# Mutating a minibinder against a cyanovirin-N domain-containing protein

The target was a cyanovirin-N domain-containing protein from Ophiostomataceae.

Target sequence: MKPCFANQAVALMSAASLASLAVATPVASRQATPARHGGFIAQCDFYQVTSHGEAYGHLQATCNTDPGNPATEVASTLDLSLCLGNYNNNLAWGYMGGAFASCQGCTSRMFNTRYLDCDCGSVDLNDGIYMTESGAVACYDNVGSSYSVPYRD

Starting binder: MSEFEKFILRVKKRRGFDQMLLDQDEKELEKGGFEDEEFKEELKEKIEMLKIMIEKLDKVLDTDNEDVKEYFEENPEELEEFKKEFFKNIR

Predicted structure:
Amino acid sequence: MKPCFANQAVALMSAASLASLAVATPVASRQATPARHGGFIAQCDFYQVTSHGEAYGHLQATCNTDPGNPATEVASTLDLSLCLGNYNNNLAWGYMGGAFASCQGCTSRMFNTRYLDCDCGSVDLNDGIYMTESGAVACYDNVGSSYSVPYRD
Amino acid sequence: MSEFEKFILRVKKRRGFDQMLLDQDEKELEKGGFEDEEFKEELKEKIEMLKIMIEKLDKVLDTDNEDVKEYFEENPEELEEFKKEFFKNIR
Repeated sequence: MKPCFANQAVALMSAASLASLAVATPVASRQATPARHGGFIAQCDFYQVTSHGEAYGHLQATCNTDPGNPATEVASTLDLSLCLGNYNNNLAWGYMGGAFASCQGCTSRMFNTRYLDCDCGSVDLNDGIYMTESGAVACYDNVGSSYSVPYRD
Repeated sequence: MSEFEKFILRVKKRRGFDQMLLDQDEKELEKGGFEDEEFKEELKEKIEMLKIMIEKLDKVLDTDNEDVKEYFEENPEELEEFKKEFFKNIR
């Protein structure tokens, strides 16, 4: 016998973590889209959107959980396709917008620019990217993944 | 932590961030398989800019010593001007 029924607890846990949130949200319909928050540049010193490869459209950022104190730096990466969409050749904020499937030419040759400029338009990332209490960048309810950055000495 | 010590740590953190980006870009260039020659050339250009930026960051770190630290702690307005010009020049 295949363990399909034996694995229902694992599938239910995976489905419950994603599907319970989705099921609870659609039934309550008035809270379908999380609120948008911005302001990440107030506490983030270094950031860039990747313009190539599998990480195309990912924001990498370093942020200080204690403002002005570089000893509190947290590095994180956030997939901006979770919060930007291409709407009739216009780049705009949108929950799970998937912009980079159709919007090309997004440049990250400029370091530390808060603006993302693409063939489908431009946005000010500070309007929709914020720093969480843990120091990771986020958009809507999508929290970036933290990682370590080694430095000299 | 003094303002000079914060500045040096910030330079160390920026160098780490830029080195990470450089390593990622060099790995991507080494992988090959580019369908777009213009993209390949833009990646090479970014790699060269990252190397230049890291060299500038290393020059600051190589000249960090007690005499320089003491000077900037006694001259905070000069430190702020140096920081402003330095970060303007590596962006």

All structures and effects on binding described here were computed by a model, and none was measured.

## Candidate 1: R14W, M20N, E28Q

In the binder's first helix, R14 rested against target F46, M20 against target Y147, and E28 against target H52. With all three mutated, predicted affinity decreased sharply. No reliable pose emerged, so new contacts could not be read. Replacing a flexible cation with bulky tryptophan, or methionine with a shorter polar side chain, may have spoiled the fit.

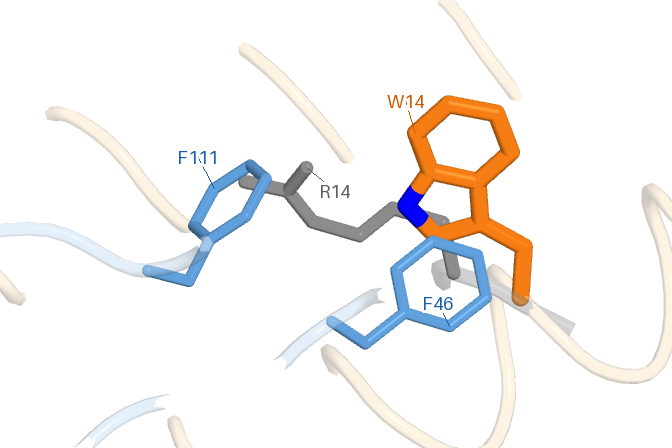
R14W near target F46 and F111, with the old side chain gray, the new one orange and target residues blue. Only one of the repeated predictions is pictured each time, with dashes for its possible hydrogen bonds; the description keeps to bonds found in a majority of the models.

## Candidate 2: L9K, D25S, L43F

Binder L9 lay against target P70, A71 and Y151. Target H52 was hydrogen-bonded to binder D25 and touched by binder L43. Predicted binding was greatly reduced, and the binder could not be placed with confidence. One plausible cost was putting lysine's charge against proline and tyrosine rings.

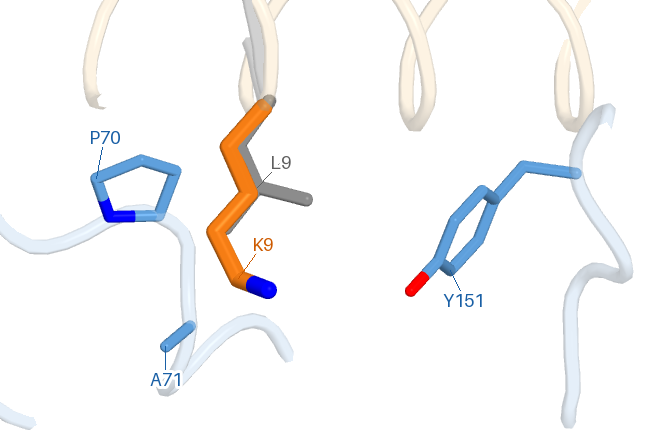
L9K, superposed beside target P70, A71 and Y151.

## Candidate 3: K6D, L9F, L61Y

Binder K6 and L9 both touched target P70, while L61, in helix 2, met target R152. The mutations brought a large decrease in predicted affinity and left the pose uncertain. Charge reversal or crowding by the aromatic rings could have been responsible. The starting design remained the parent.

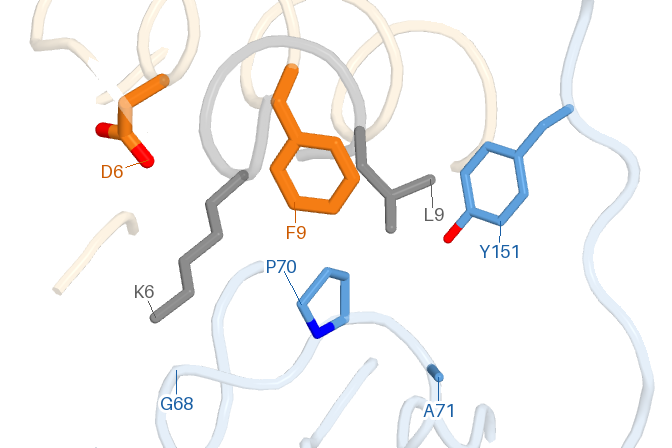
L9F and K6D with target G68, P70, A71 and Y151.

## Candidate 4: E35Q, I90V

Binder E35 and I90 sat in loops, without lasting contact with the target. Predicted binding improved, and this candidate became the parent. Neither new residue engaged the target steadily, but binder F87 now met target F46, and binder N89 hydrogen-bonded to target Y47. The benefit may have been indirect, through a resettling of the binder's tail.

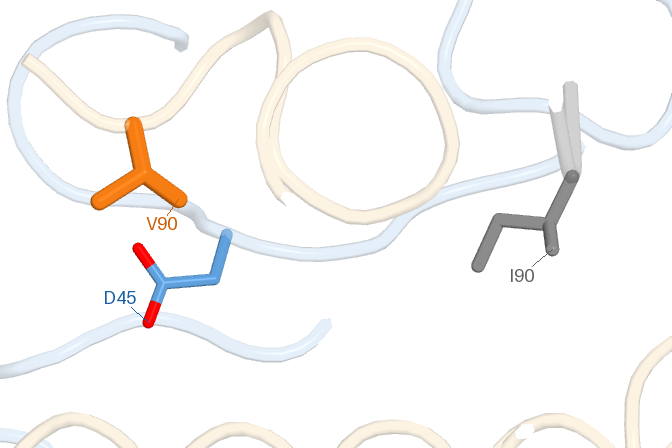
I90V, superposed near target D45.

## Candidate 5: M20L, Q24E, F39L

Binder M20 contacted target Y147, Q24 grazed target Q60, and F39, in helix 2, leaned on target H52. Predicted affinity decreased, so the parent was kept. L20 extended its reach to target V149 and P150, but E24 and L39 had no stable partners, and binder K46 traded its hydrogen bond from target Q48 to S51. The losses apparently outweighed the added nonpolar contact.

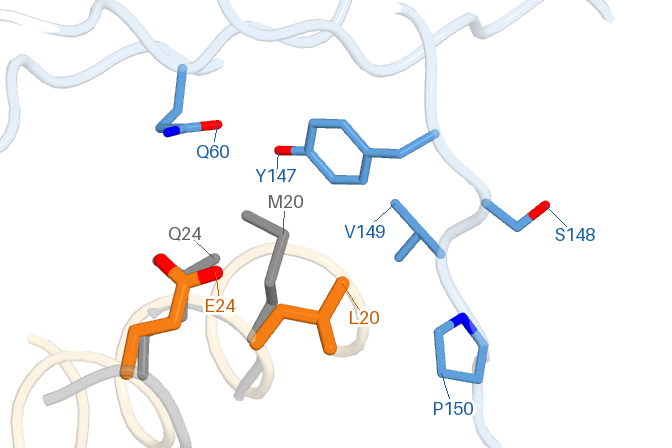
M20L and Q24E with target Q60, Y147, V149 and P150.

## Candidate 6: D18L, D36S

Neither binder aspartate, D18 in helix 1 or D36 in a loop, touched the target consistently. Replacing them increased predicted affinity, and both mutations were carried forward.

L18 settled against target F46, and the pose shifted. Binder K6 and R10 hydrogen-bonded to the backbone of target G68 and P67, respectively, while R10 gave up its salt bridge to target D45. Leucine probably suited the aromatic ring better than a carboxylate did, although D36S may also have contributed.

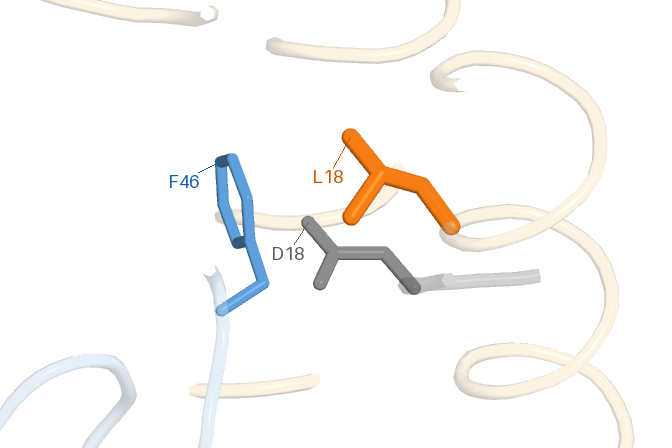
D18L beside target F46.

## Candidate 7: F17Q, F34H, D62Q

Binder F17, in helix 1, nestled among target F46, A61, T62 and A75. Loop residue F34 touched target H52, and D62, in helix 2, formed a salt bridge with target R152. Predicted binding was strongly reduced.

Q17 hydrogen-bonded to target Y147 and touched F46, T62 and V149, but left both alanines. H34 and Q62 lost their partners. A new hydrogen bond seemingly could not repay the lost aromatic packing and ion pair.

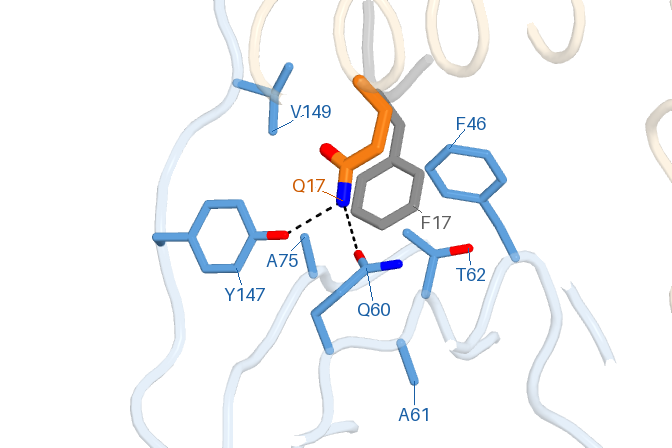
F17Q among target F46, A61, T62, A75, Y147 and V149.

## Candidate 8: E38Y, K46R

In helix 2, binder E38 formed a salt bridge with target R109, while K46 hydrogen-bonded to target Q48 and lay along M110 and F111. Predicted binding was essentially unchanged, and the parent stayed. Y38 hydrogen-bonded to R109, R46 retained only F111, and binder L43 gained contact with target H52. Gains and losses may have balanced, or these contacts mattered little.

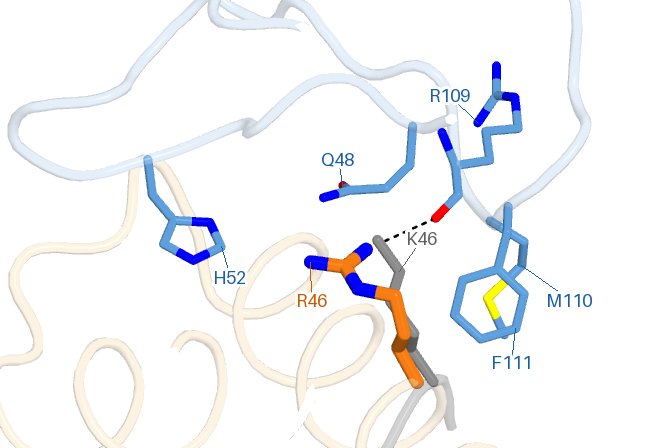
K46R with target Q48, H52, R109, M110 and F111.

## Candidate 9: L18A, F86W

Binder L18 rested on target F46, and F86, in helix 4, brushed target D45 and F46. This pair of mutations decreased predicted affinity. A18 still reached F46, but W86 made no lasting contact, the pose moved, and binder R14 lost its salt bridge to target E73. Alanine may have been too small to support the pose, though its effect could not be separated from tryptophan's.

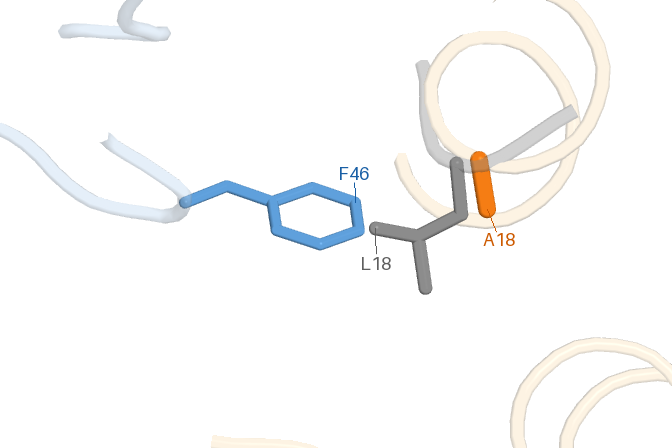
L18A beside target F46.

## Candidate 10: S2T, L18F, K84E

Binder L18, next to target F46, was mutated along with S2 at the amino terminus and K84 in helix 4, neither of which had a regular target partner. Predicted affinity stayed about level, and the mutations were not adopted. F18 touched F46, whereas binder F17 no longer did, and T2 and E84 remained unengaged. The new ring may have merely taken over contact from its neighbor.

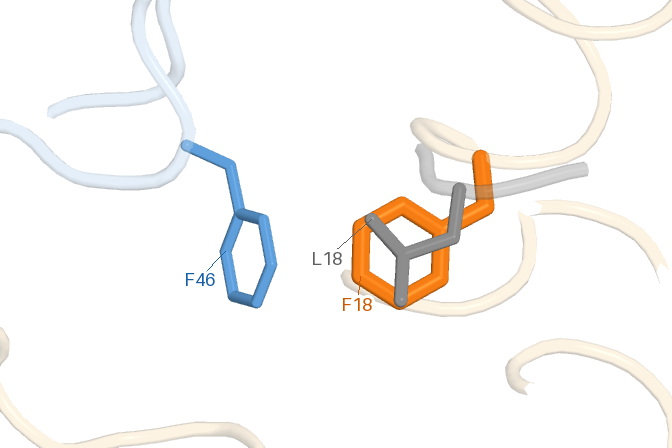
L18F beside target F46.

## Candidate 11: K6M, R14Q

Binder K6 hydrogen-bonded to the backbone of target G68 and touched P70. R14 lay against target F46 and formed salt bridges with D45 and E73. Predicted affinity decreased steeply.

In a shifted pose, M6 retained P70 and Q14 retained F46, but their hydrogen bond and salt bridges were gone. This suggested that the charged tip mattered at one or both positions, beyond the space the side chain filled.

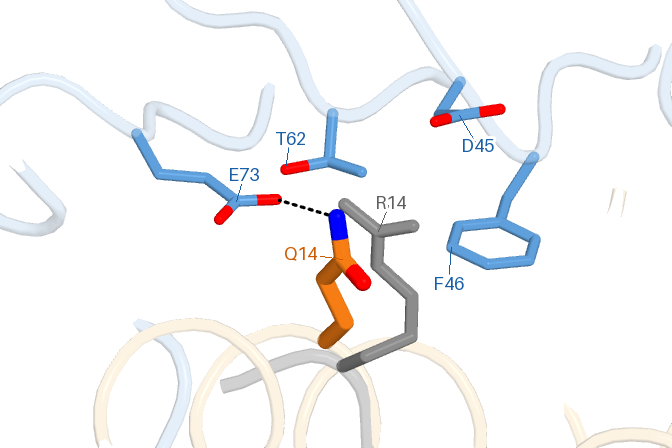
R14Q with target D45, F46, T62 and E73.

## Candidate 12: K6R, R10Y, K12S

Binder K6 and R10 held the target backbone at G68 and P67, and K12 ran alongside target Y151 and D153. A large reduction in predicted binding followed, with no dependable pose to inspect. Tyrosine may have been unable to reproduce arginine's hydrogen-bond geometry, and serine was probably too short to replace lysine's contacts.

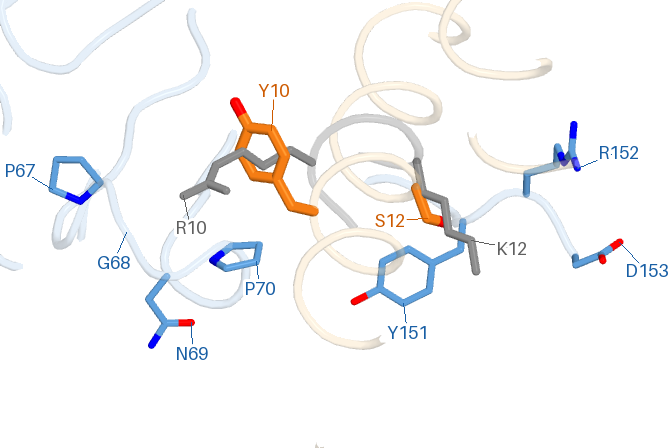
R10Y and K12S with target P67, G68, P70, Y151 and D153.

## Candidate 13: R14K, F17Y, N89S

Binder R14 bridged target D45 and E73, F17 occupied the patch around target A61, and N89 touched target Q43. Predicted binding was reduced.

K14 preserved both salt bridges, and Y17 hydrogen-bonded to the backbone of target F46 but left A61. S89 disengaged, and binder K6, R10 and K88 each lost a hydrogen bond. Even conservative mutations, it seemed, could disturb contacts some distance away.

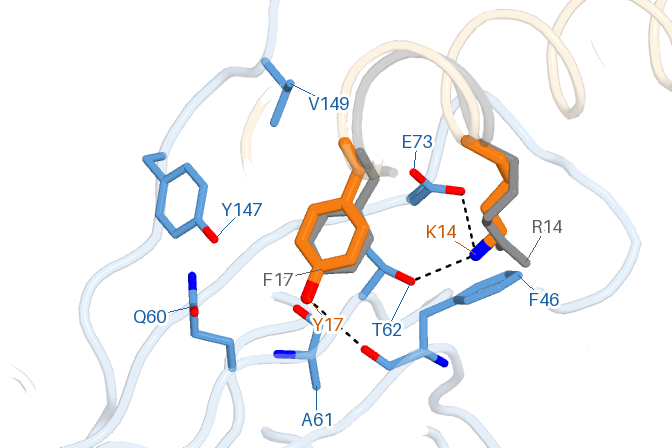
F17Y and R14K with target F46, A61, T62, E73 and V149.

## Candidate 14: L18I, F87N, K88Y

Binder L18 met target F46, and F87 skimmed target D45. In the same tail as F87, K88 hydrogen-bonded to the backbone of target I41, bonded through its own backbone to D45, and lay against Y47 and N112. Predicted affinity decreased.

I18 kept F46, but N87 lacked a steady partner and Y88 only grazed D45. Losing the lysine's attachments was a likely cause, although isoleucine's different branching could have added to it.

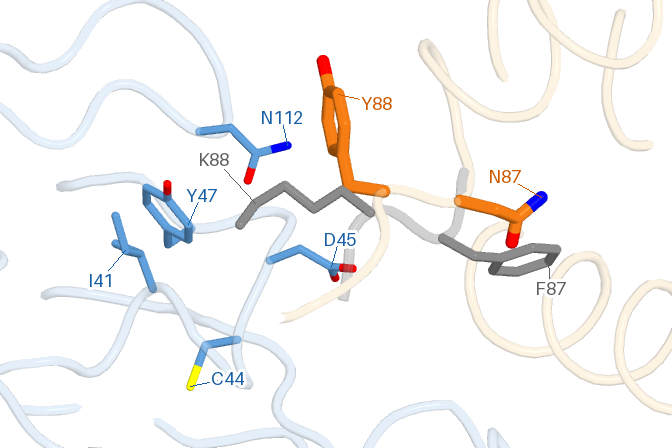
K88Y and F87N with target I41, C44, D45, Y47 and N112.

## Candidate 15: K6Q, R10Q, L61I

Binder K6 and R10 hydrogen-bonded to the target loop at G68 and P67, and L61 contacted target R152. Predicted binding was much reduced. The pose shifted, and although I61 still met R152, neither glutamine kept its backbone bond. Long cationic side chains probably reached and complemented the loop's carbonyl oxygens better than shorter, neutral amides.

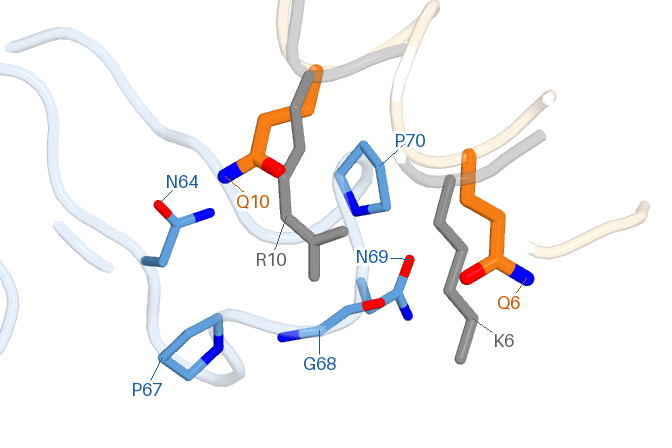
R10Q and K6Q with target N64, P67, G68, N69 and P70.

## Candidate 16: E28A, E38F, F39L

Binder E28 touched target H52, E38 paired with target R109, and F39 lay over target S51, G105 and T107. Predicted affinity increased, making this candidate the parent.

A28 lost its contact, F38 only brushed T107, and L39 retained phenylalanine's partners. Binder Q35, however, now touched target Y56 and hydrogen-bonded to Q104, so the mutations may together have let its loop settle closer. F39L had also appeared in candidate 5, where predicted affinity decreased, and could not be credited alone.

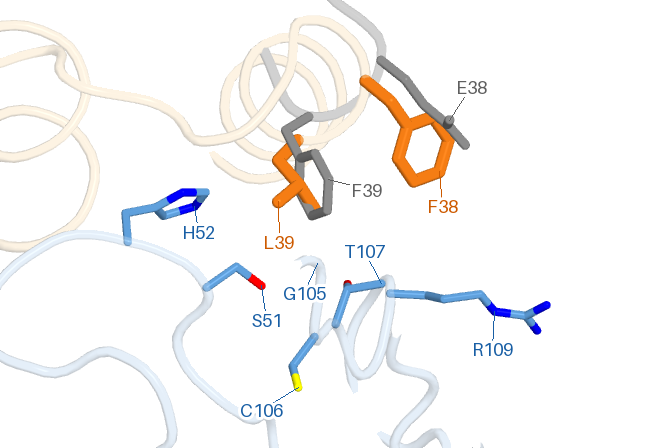
F39L and E38F with target S51, H52, G105, T107 and R109.

## Candidate 17: R14K, Q35E

Binder R14 paired with target D45 and E73. Q35 touched target Y56 and hydrogen-bonded to Q104 and the backbone of G105. The result was reduced predicted binding.

K14 kept D45 and bonded to target T62 but lost E73, while E35 exchanged the Q104 hydrogen bond for one to Y56. Binder K88 also lost its hydrogen bonds. As in candidate 13, lysine may have been an imperfect substitute for arginine's broad guanidinium group, though neither candidate isolated it.

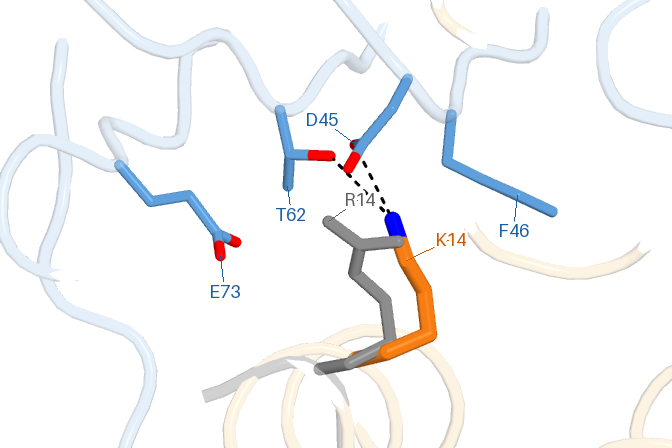
R14K with target D45, F46, T62 and E73.

## The final design

Candidate 16 was the best overall, with predicted binding greatly improved over the start. It carried D18L, E28A, E35Q, D36S, E38F, F39L and I90V, and its interface was modelled with confidence.

Final binder: MSEFEKFILRVKKRRGFLQMLLDQDEKALEKGGFQSEFLKEELKEKIEMLKIMIEKLDKVLDTDNEDVKEYFEENPEELEEFKKEFFKNVR

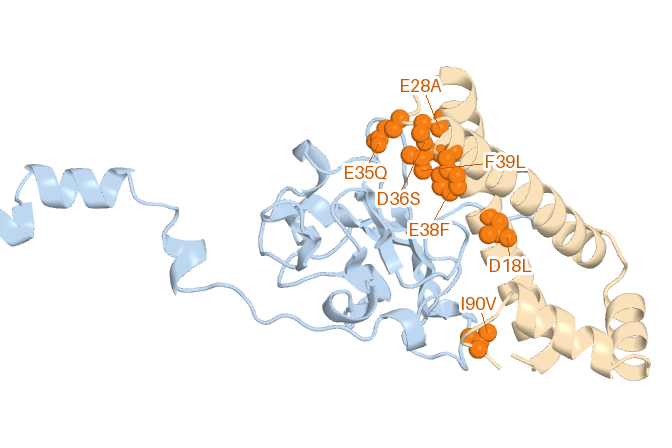
The final complex, with the target pale blue, the binder pale orange and side chains that differ from the start as orange spheres.

## What the predictions favored

Mutations always came in groups, so preferences at single positions remained inferences. Helix 1 appeared to carry much of the interface. The predictions favored long cationic donors at binder K6 and R10 for the target backbone at G68 and P67, and arginine at position 14 between target D45 and E73. Among these charges they favored nonpolar side chains: binder L9 against target P70 and Y151, F17 among target F46, A61, T62 and A75, and L18 on target F46. Phenylalanine also seemed tolerated at position 18.

Elsewhere, the favored design placed neutral Q35 by target Y56 and Q104, aromatic F34 on target H52, and acidic D58 and D62 against target R152, while K88 fastened the tail near target I41 and D45. Binder positions 28, 38, 39 and 46 appeared more forgiving, and the salt bridge to target R109 seemed dispensable.

The predictions disfavored candidates that removed positive charge at binder positions 6, 10 or 14, put charge or bulk at 9, added polarity at 17, shrank 18 or replaced K88. Even those with lysine in place of R14 had lower predicted affinity, suggesting that this target needed a match in side-chain shape as well as charge.